# An antibody Fv against a DUF771 domain-containing protein

The starting design is an antibody Fv, a paired heavy and light variable domain, and the modelling finds no settled way for it to sit on its target, a DUF771 domain-containing protein from Bacillaceae. Every structure and every effect on binding described here is computed, not measured.

Target sequence, possibly one domain of the protein: MSKVWWSMQDLKERTGYSEDWLKENILLHPRYRQMLDLENGGFVYYPERKGERWCFIASQMEEFLQKHFRDIFTKKGDTHANQKPLVR

Starting design: VH: QVQLQQSGPRLVRPSQTLSLTCAISGDSISSGYNRWSWIRQSPSRGLEWLGRTPGHSSSFNDYAVSVKSRITVNPDTSRNQFTLQLNSVTPEDTALYYCARVDGRLSSARYAFDYWGQGTLVTVSS VL: QSALTQPASVSGSPGQSITISCTGTSSDVGYYDLVSWYQQHPDKAPKVLLYEVSKRPSGVSSRFSGSKSGNTASLTISGLQAEDQADYHCSSLTETNTWVFGGGTKLTVL

Predicted complex (target, then binder):
């Protein structure tokens, strides 16, 4: 049974990318943050205070990653997609 | 509170490297949530963004096209500071240089430069 | 030769409202809703007034408001006061995740 809410660790394990990579290319990237952020009606809780944790609605995050895979990994000038994912 | 304190030489000769340091207090450069930038200001060009580092690694640095062949921004997590190195300077690099933060975590002004250093006027002359 | 076009100067009398424009392209101002405005008094570093087009940081007067239509963002200052006399700069994040600034606008309060 898959978790319905993911932590950052779950996202790292499911994608194979580091927290830094995910933040720089997806979560804090201006192209995606406006649609992902719970504050804007999205499905990702962005920590605002020290000690708070990320939280993702798993099914919506999976759909988002599938839908936007090509856009994230294209050569449209601002993605660090060529960097190696975190090796465990 | 968050403060950015700049230091470095104010006079640089043409063809040499301009080098400035921005020391951070009240915040951590290593969090990875904030973006740390260099911006310069001159009467002829106004404000000009030069580049940034996310602080925890230089692998995700981004630079303005106009300077990217000559610029390096180096984070230093042990000293909680970051540096600007601009190679092969000319008199056109004479400007008032600022370091500045974009807040990505404790956002009171997201995707904006919410804290600035005091500015360092760098003159490039022979 | 700034990337974003602002009027060089604007003036108004105390109590009036004024608007400063910031015009870019579909690759910057028109691409995201990530325009910010800065106030700069003589010999001081810029201070953020607005972010994300129209949002005010804590401590910034509600007299400052922002909007955007297409490739043009606007800063409106209502109820002008003498201390509003300063330079005003707009900035935008671009499609390629870089920052560009306007040339700046000198506001004179008459």
């Amino acid at each position: 049974m898959s978790k319905v809410w993911w932590s950052m660790q779950d996202l790292k394990e499911r994608t194979g990318y580091s927290e830094d990579w995910l933040k720089e290319n997806i979560l804090l990237h201006p192209r995606y943050r406006q649609m992902l952020d719970l504050e804007n009606g999205g499905f990702v809780y962005y920590p605002e205070r020290k000690g708070e944790r990320w939280c993702f609605i798993a099914s919506q995050m999976e759909e988002f990653l599938q839908k936007h895979f090509r856009d994230i990994f294209t050569k449209k000038g601002d993605t660090h997609a060529n960097q190696k994912p975190l090796v465990r | 509170q968050v403060q950015l304190q700049q230091s470095g030489p104010r006079l640089v000769r043409p063809s040499q490297t301009l080098s400035l340091t921005c020391a951070i207090s009240g915040d951590s450069i290593s969090s990875g949530y904030n973006r740390w930038s260099w911006i310069r200001q001159s009467p002829s060009r106004g404000l000009e963004w030069l580049g940034r580092t996310p602080g925890h690694s230089s692998s995700f640095n981004d630079y303005a096209v106009s300077v990217k062949s000559r610029i390096t921004v180096n984070p230093d997590t042990s000293r909680n500071q970051f540096t600007l190195q601009l190679n092969s300077v000319t008199p056109e690099d004479t400007a008032l240089y600022y370091c500045a933060r974009v807040d990505g975590r404790l956002s009171s002004a997201r995707y904006a430069f919410d804290y600035w250093g005091q500015g360092t006027l760098v003159t490039v002359s022979s | 030769q700034s990337a974003l076009t602002q009027p060089a100067s604007v003036s108004g009398s105390p109590g009036q409202s004024i608007t400063i424009s910031c015009t870019g392209t579909s690759s910057d101002v028109g691409y995201y809703d990530l325009v910010s405005w800065y106030q700069q008094h003589p010999d001081k570093a810029p201070k953020v007034l607005l972010y994300e087009v129209s949002k005010r940081p804590s401590g910034v007067s509600s007299r400052f408001s922002g909007s955007k239509s297409g490739n043009t963002a606007s800063l409106t200052i209502s109820g002008l006061q003498a201390e509003d006399q300063a330079d005003y700069h707009c900035s935008s994040l671009t499609e390629t995740n870089t920052w560009v600034f306007g040339g700046g606008t000198k506001l004179t309060v008459l």

Residues are numbered sequentially along each chain, not by an antibody scheme. Each design makes a swap in the reference, the best design so far, and is ranked against it.

## Heavy CDR-H1 and CDR-H3

Heavy S31R ranks worse than the starting design, which remains the reference. The swap replaces a small CDR-H1 serine with a long, positively charged arginine. Neither version has a reliable placement on the target, so no contacts explain the difference.

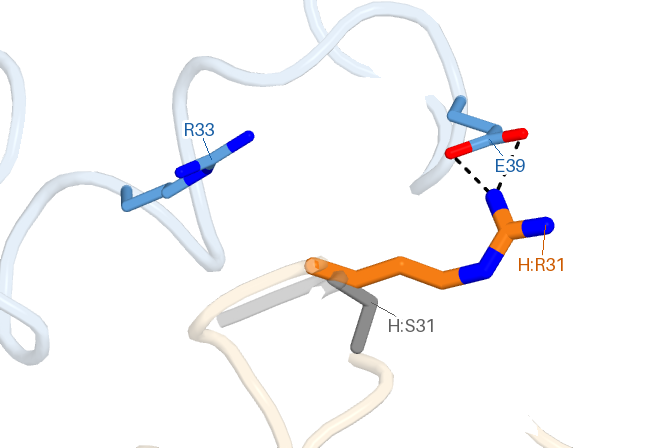
Heavy S31R, with the old binder laid onto the new pose, showing the old side chain in gray, the new one in orange and target Arg33 and Glu39 in blue. Dashes in these pictures mark polar contacts in a single prediction; only those that persist from model to model count as bonds in the text.

Heavy L106G ranks better and becomes the reference. The Fv now takes a defined position, with Gly106 of CDR-H3 just grazing target Glu48. So light a touch suggests that the benefit comes from removing leucine's bulk, or from letting the loop bend more freely.

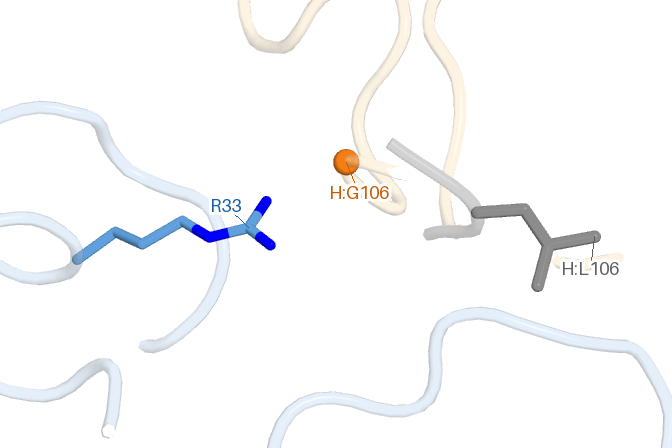
Heavy L106G and target Arg33, with the old binder laid onto the new pose.

With heavy Y111I, the design ranks far worse, and the swap is dropped. In the reference, Tyr111 of CDR-H3 hydrogen bonds to the backbone of target Leu28 and lies against target Pro30 and Arg33. Isoleucine has neither the hydroxyl nor the flat ring, which may be why the Fv no longer settles into a pose.

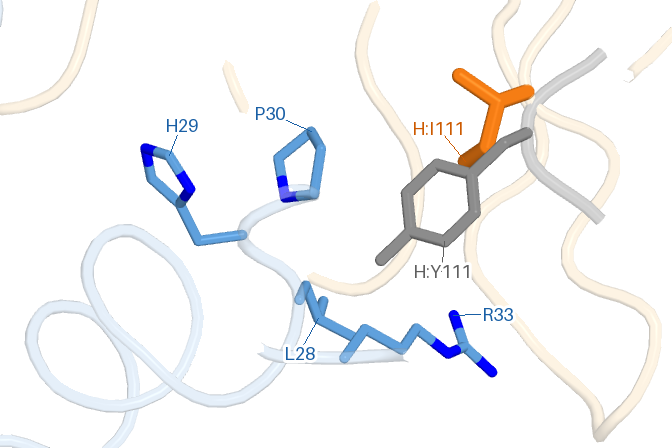
Heavy Y111I beside target Leu28, His29, Pro30 and Arg33.

## Heavy CDR-H2 and light CDR-L3

Heavy F60S ranks far worse, leaving the reference unchanged. Phe60 of CDR-H2 spans a broad patch of the target, made of helical Asp20, Trp21 and Glu24 and loop residues His80 and Gln83. Serine is probably too small to cover this surface, and the design has no dependable pose.

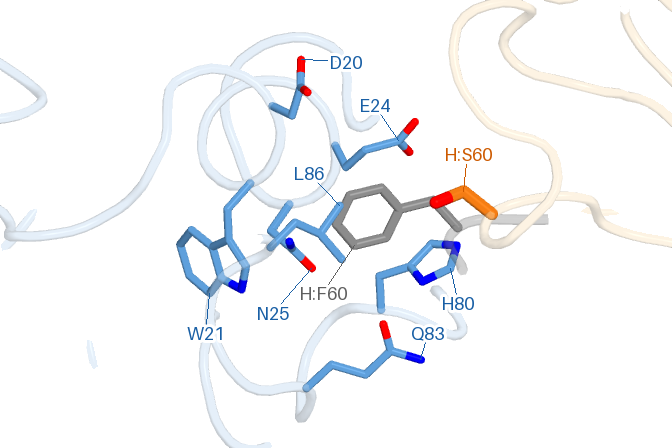
Heavy F60S among target Asp20, Trp21, Glu24, His80 and Gln83.

Light L93V ranks better and is carried forward. Leu93 of CDR-L3 rests on target Pro30, whereas the shorter valine only brushes it. Elsewhere, heavy His56 gains a hydrogen bond to target Asp20, and heavy Arg105 gains one to the backbone of target Arg49. The backbone hydrogen bond to target Lys23 passes from heavy Ser31 to Gly32. Less bulk on the light chain may let the heavy loops seat more comfortably.

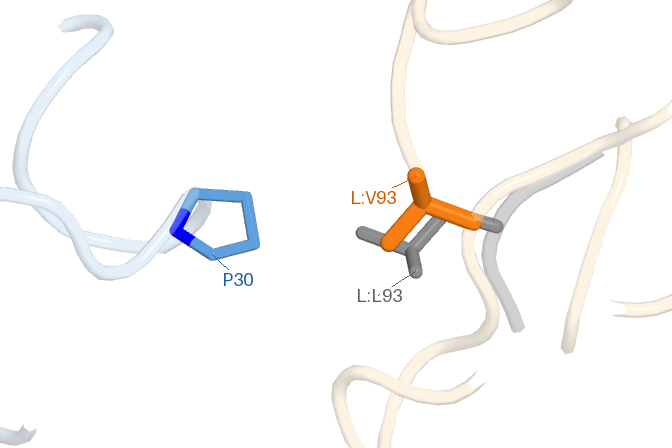
Light L93V next to target Pro30.

The heavy N61Y design ranks worse and is set aside. Asn61 of CDR-H2 only skims target His80, while tyrosine leans on target Gly77 and the Fv shifts. Some new contacts form, but heavy Arg35 loses its salt bridge to target Glu24, and heavy His56 its hydrogen bond to target Asp20. Accommodating the ring seems to cost more than it returns.

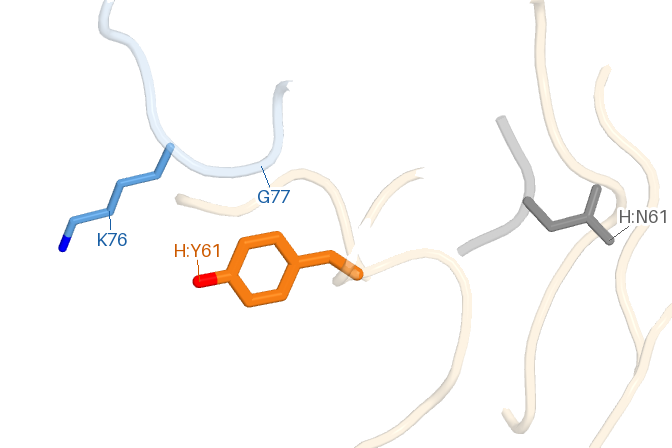
Heavy N61Y near target Lys76 and Gly77, with the old binder laid onto the new pose.

## The surface around target Leu28

Heavy Y33F ranks better, making it the new reference. Tyr33 of CDR-H1 touches target Trp54 and hydrogen bonds to it. Phenylalanine gives up that bond but nestles against target Leu28 and Pro47 as well as Trp54, a nonpolar cluster that plausibly suits a ring without a hydroxyl. The backbone of heavy Asn61 also gains a hydrogen bond to target His80.

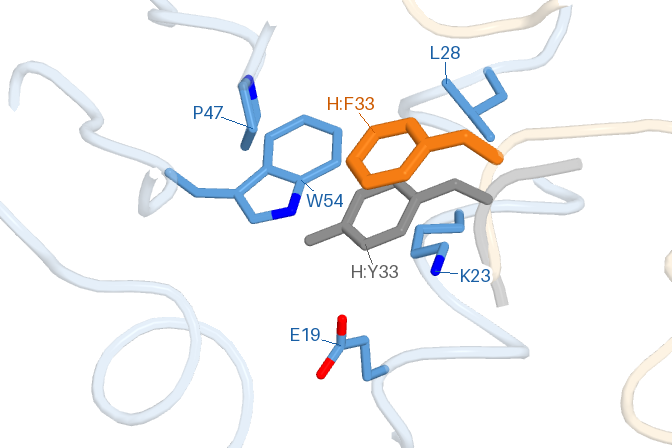
Heavy Y33F with target Lys23, Leu28, Pro47 and Trp54.

At the same position, heavy F33A ranks far worse, so Phe33 stays. Alanine's methyl group can hardly replace a ring that reaches target Leu28, Pro47 and Trp54, and the placement of the Fv becomes uncertain. Being nonpolar is apparently not enough here without the size to fill the site.

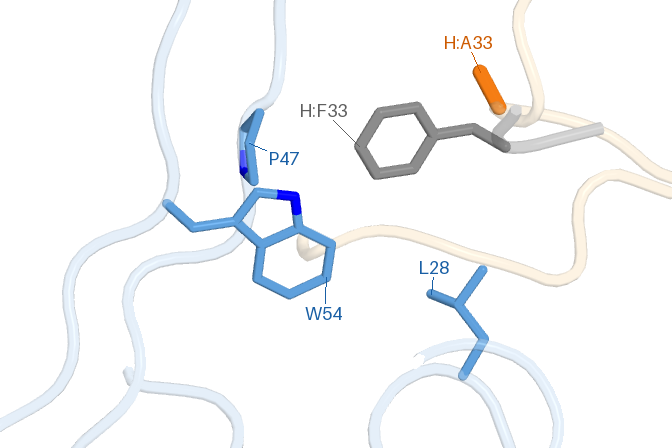
Heavy F33A laid onto the earlier design's pose, with target Leu28, Pro47 and Trp54.

Heavy Y111I, now made in the current reference, ranks worse and is not kept. Tyrosine's hydrogen bond to the target Leu28 backbone and its packing against Pro30 and Arg33 disappear, and isoleucine makes no lasting contact. A pose survives this time, but CDR-H3 changes partners: heavy Gly106 gains backbone hydrogen bonds to target Arg33 and Pro47, while heavy Arg110 loses its salt bridges to target Asp37 and Glu39. The tyrosine probably helps position the whole loop.

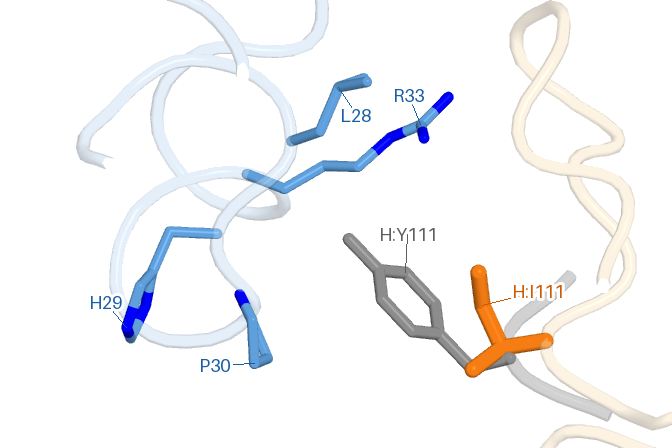
Heavy Y111I with target Leu28, His29, Pro30 and Arg33.

## Around target Trp21, His29 and His80

Heavy F60Y ranks about level with the reference, which keeps Phe60. Tyrosine preserves the packing against target Asp20, Trp21, Glu24 and His80 and the backbone hydrogen bond to His80, though not the contact with Gln83. Nearby, heavy Asn61 loses its bond to target His80, while heavy Arg110 gains one to target Asn40. The shared ring seems to do the work, with no net benefit from the hydroxyl.

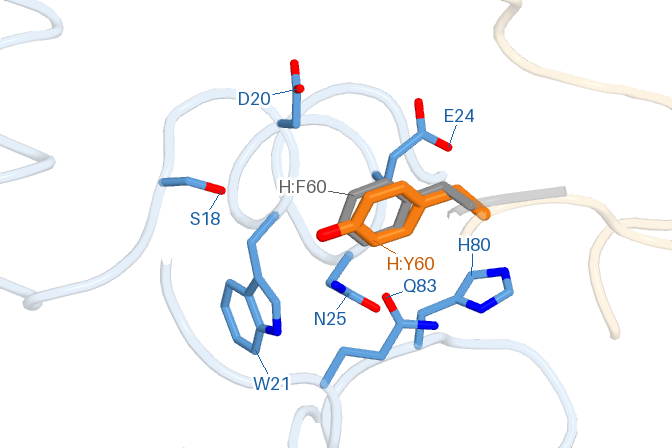
Heavy F60Y among target Asp20, Trp21, Glu24, His80 and Gln83.

With heavy F60V, the design ranks far worse and is discarded. Valine still meets target Trp21, Glu24 and His80 and keeps the backbone hydrogen bond, but it misses Asp20 and Gln83. Heavy Asp62 also ends up near target Asp78, a pairing of like charges. A short, branched side chain appears to be a poor substitute for a broad aromatic face.

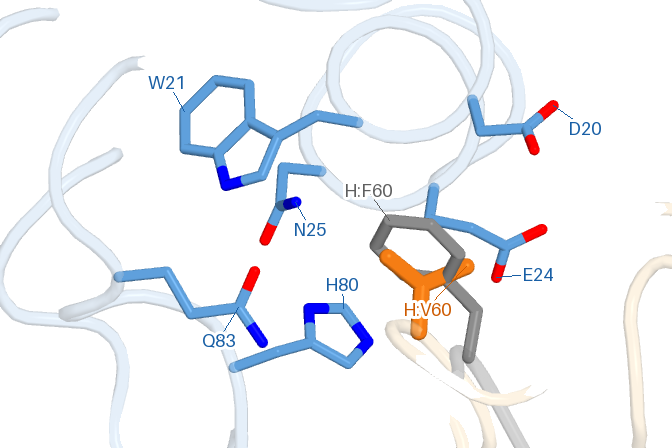
Heavy F60V with target Asp20, Trp21, Glu24, His80 and Gln83.

Heavy F60N ranks far worse, and the reference stands. Of phenylalanine's partners, asparagine retains only target Asp20 and Trp21. Its neighbors let go too: heavy Ser59 loses its hydrogen bond to target Gln83, and heavy Asn61 and Asp62 lose theirs to target His80. New salt bridges, from heavy Arg52 to target Glu24 and from light Glu95 to target Arg31, evidently do not compensate.

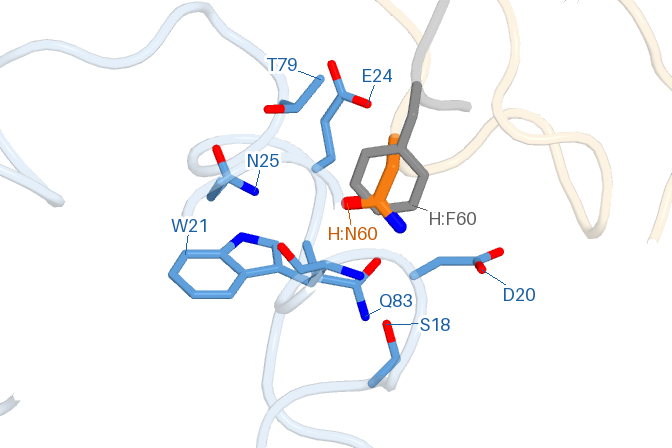
Heavy F60N near target Asp20, Trp21, Glu24, Thr79 and Gln83.

One position along, heavy N61E ranks far worse and is dropped. The backbone of Asn61 hydrogen bonds to target His80, but glutamate finds no steady partner. The Fv moves, breaking the backbone hydrogen bonds from heavy Gly32 to target Lys23 and from heavy Ser59 to target Gln83. Negative charge may be unwelcome near target Asp78, although neutral tyrosine also shifts the pose, so a poor fit of larger side chains is the simpler inference.

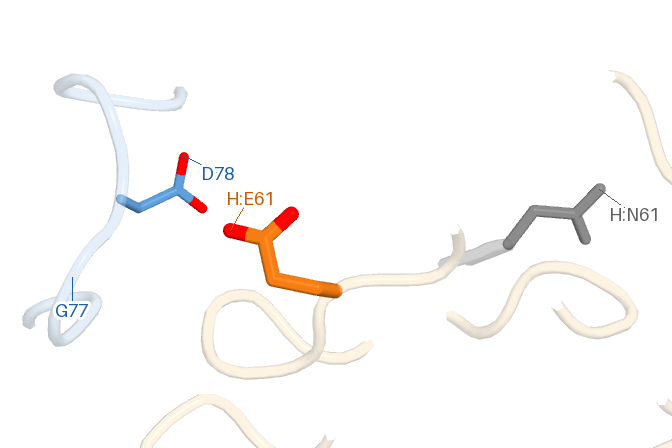
Heavy N61E near target Gly77 and Asp78, with the old binder laid onto the new pose.

The light N97Q design ranks far worse, so Asn97 remains. This CDR-L3 asparagine sits against target His29 and Pro30. The longer glutamine keeps that packing and adds hydrogen bonds to target His29 and Asp78, while heavy Asn61 loses its backbone bond to target His80. These contacts do not account for so large a drop.

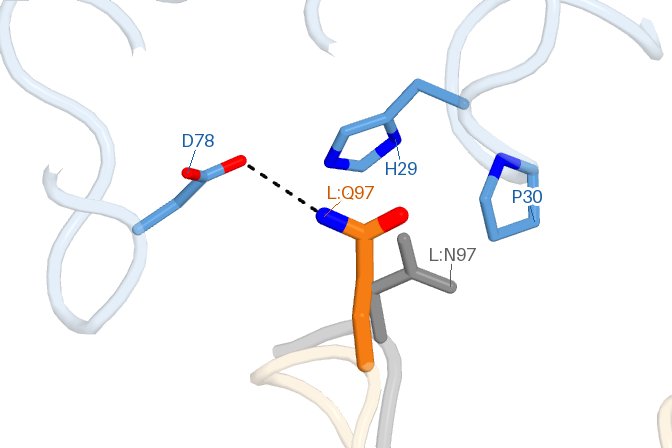
Light N97Q beside target His29, Pro30 and Asp78.

Heavy F60R ranks far worse and is not carried forward. Arginine might seem a match for acidic target Asp20 and Glu24, but phenylalanine packs across these along with Trp21, His80 and Gln83, and after the swap no clear pose emerges. Taken together, the swaps at heavy position 60 suggest that aromatic shape matters more than complementary charge.

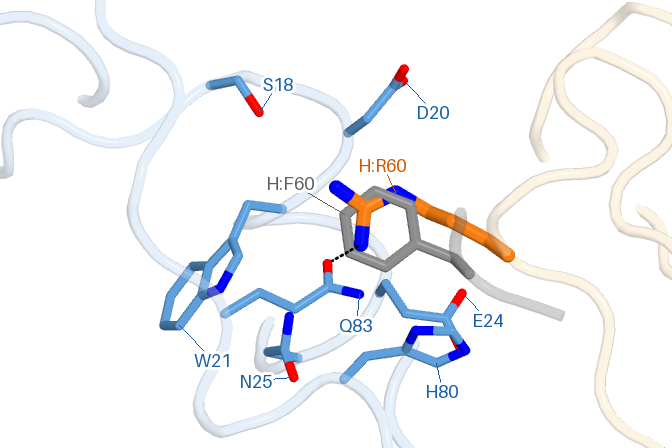
Heavy F60R among target Asp20, Trp21, Glu24, His80 and Gln83.

## Heavy CDR-H3 and CDR-H2

Heavy G104Y ranks better and takes over as the reference. Gly104 of CDR-H3 offers only a backbone hydrogen bond to target Arg33. Tyrosine keeps it and adds packing against target Leu28, and covering more of that nonpolar side chain is a likely source of the gain. Heavy Tyr111 trades its contact with target Pro30 for a hydrogen bond to Arg33. Light Lys55 forms a salt bridge with target Glu39, although the similarly acidic light Glu52 also comes close to that glutamate.

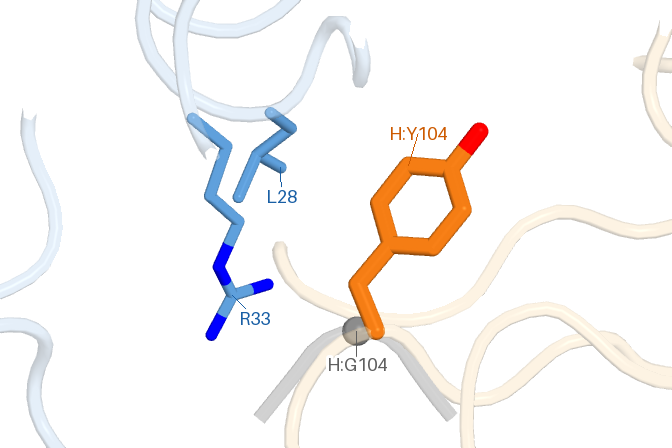
Heavy G104Y with target Leu28 and Arg33.

With heavy R52N, the design ranks worse, and Arg52 is retained. Neither residue at this CDR-H2 position touches the target consistently. The like-charge approach of light Glu52 to target Glu39 disappears, which should if anything help, so the contacts leave this result unexplained.

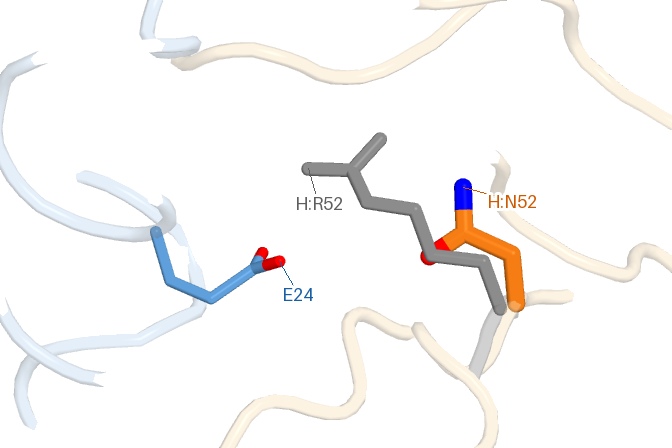
Heavy R52N near target Glu24.

## The whole interface

The best design combines heavy Y33F/G104Y/L106G with light L93V. It ranks far better than the start and has a confidently predicted interface.

Final design: VH: QVQLQQSGPRLVRPSQTLSLTCAISGDSISSGFNRWSWIRQSPSRGLEWLGRTPGHSSSFNDYAVSVKSRITVNPDTSRNQFTLQLNSVTPEDTALYYCARVDYRGSSARYAFDYWGQGTLVTVSS VL: QSALTQPASVSGSPGQSITISCTGTSSDVGYYDLVSWYQQHPDKAPKVLLYEVSKRPSGVSSRFSGSKSGNTASLTISGLQAEDQADYHCSSVTETNTWVFGGGTKLTVL

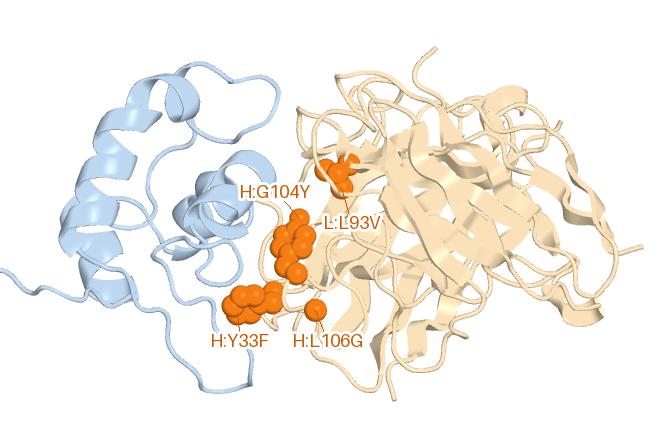
The whole final complex, with the target in pale blue, the binder in pale orange and the side chains that differ from the start as orange spheres.

The predictions favor an interface carried by heavy-chain aromatic rings. Heavy position 33 does best with phenylalanine against target Leu28, Pro47 and Trp54. Heavy position 60 needs phenylalanine or tyrosine across target Asp20, Trp21, Glu24 and His80. Tyrosines at heavy 104 and 111 engage target Leu28 and Arg33 through both packing and hydrogen bonds. Smaller residues are preferred at heavy 106 (glycine) and light 93 (valine), where there is little direct contact.

Polar contacts surround these rings in the model, including salt bridges from heavy Arg35 to target Glu24, from heavy Arg110 and light Lys55 to target Glu39, and from light Glu95 to target Lys75, though no swap tests these directly. Light Tyr32, Leu34 and Asn97 cover target Pro30.

For predicted binding, avoid non-aromatic replacements at heavy 33, 60 and 111, larger residues in place of heavy Asn61 or light Asn97, and asparagine in place of heavy Arg52. The predictions favor rings that fit this surface, and an extra hydrogen bond or salt bridge does not by itself make a design rank better.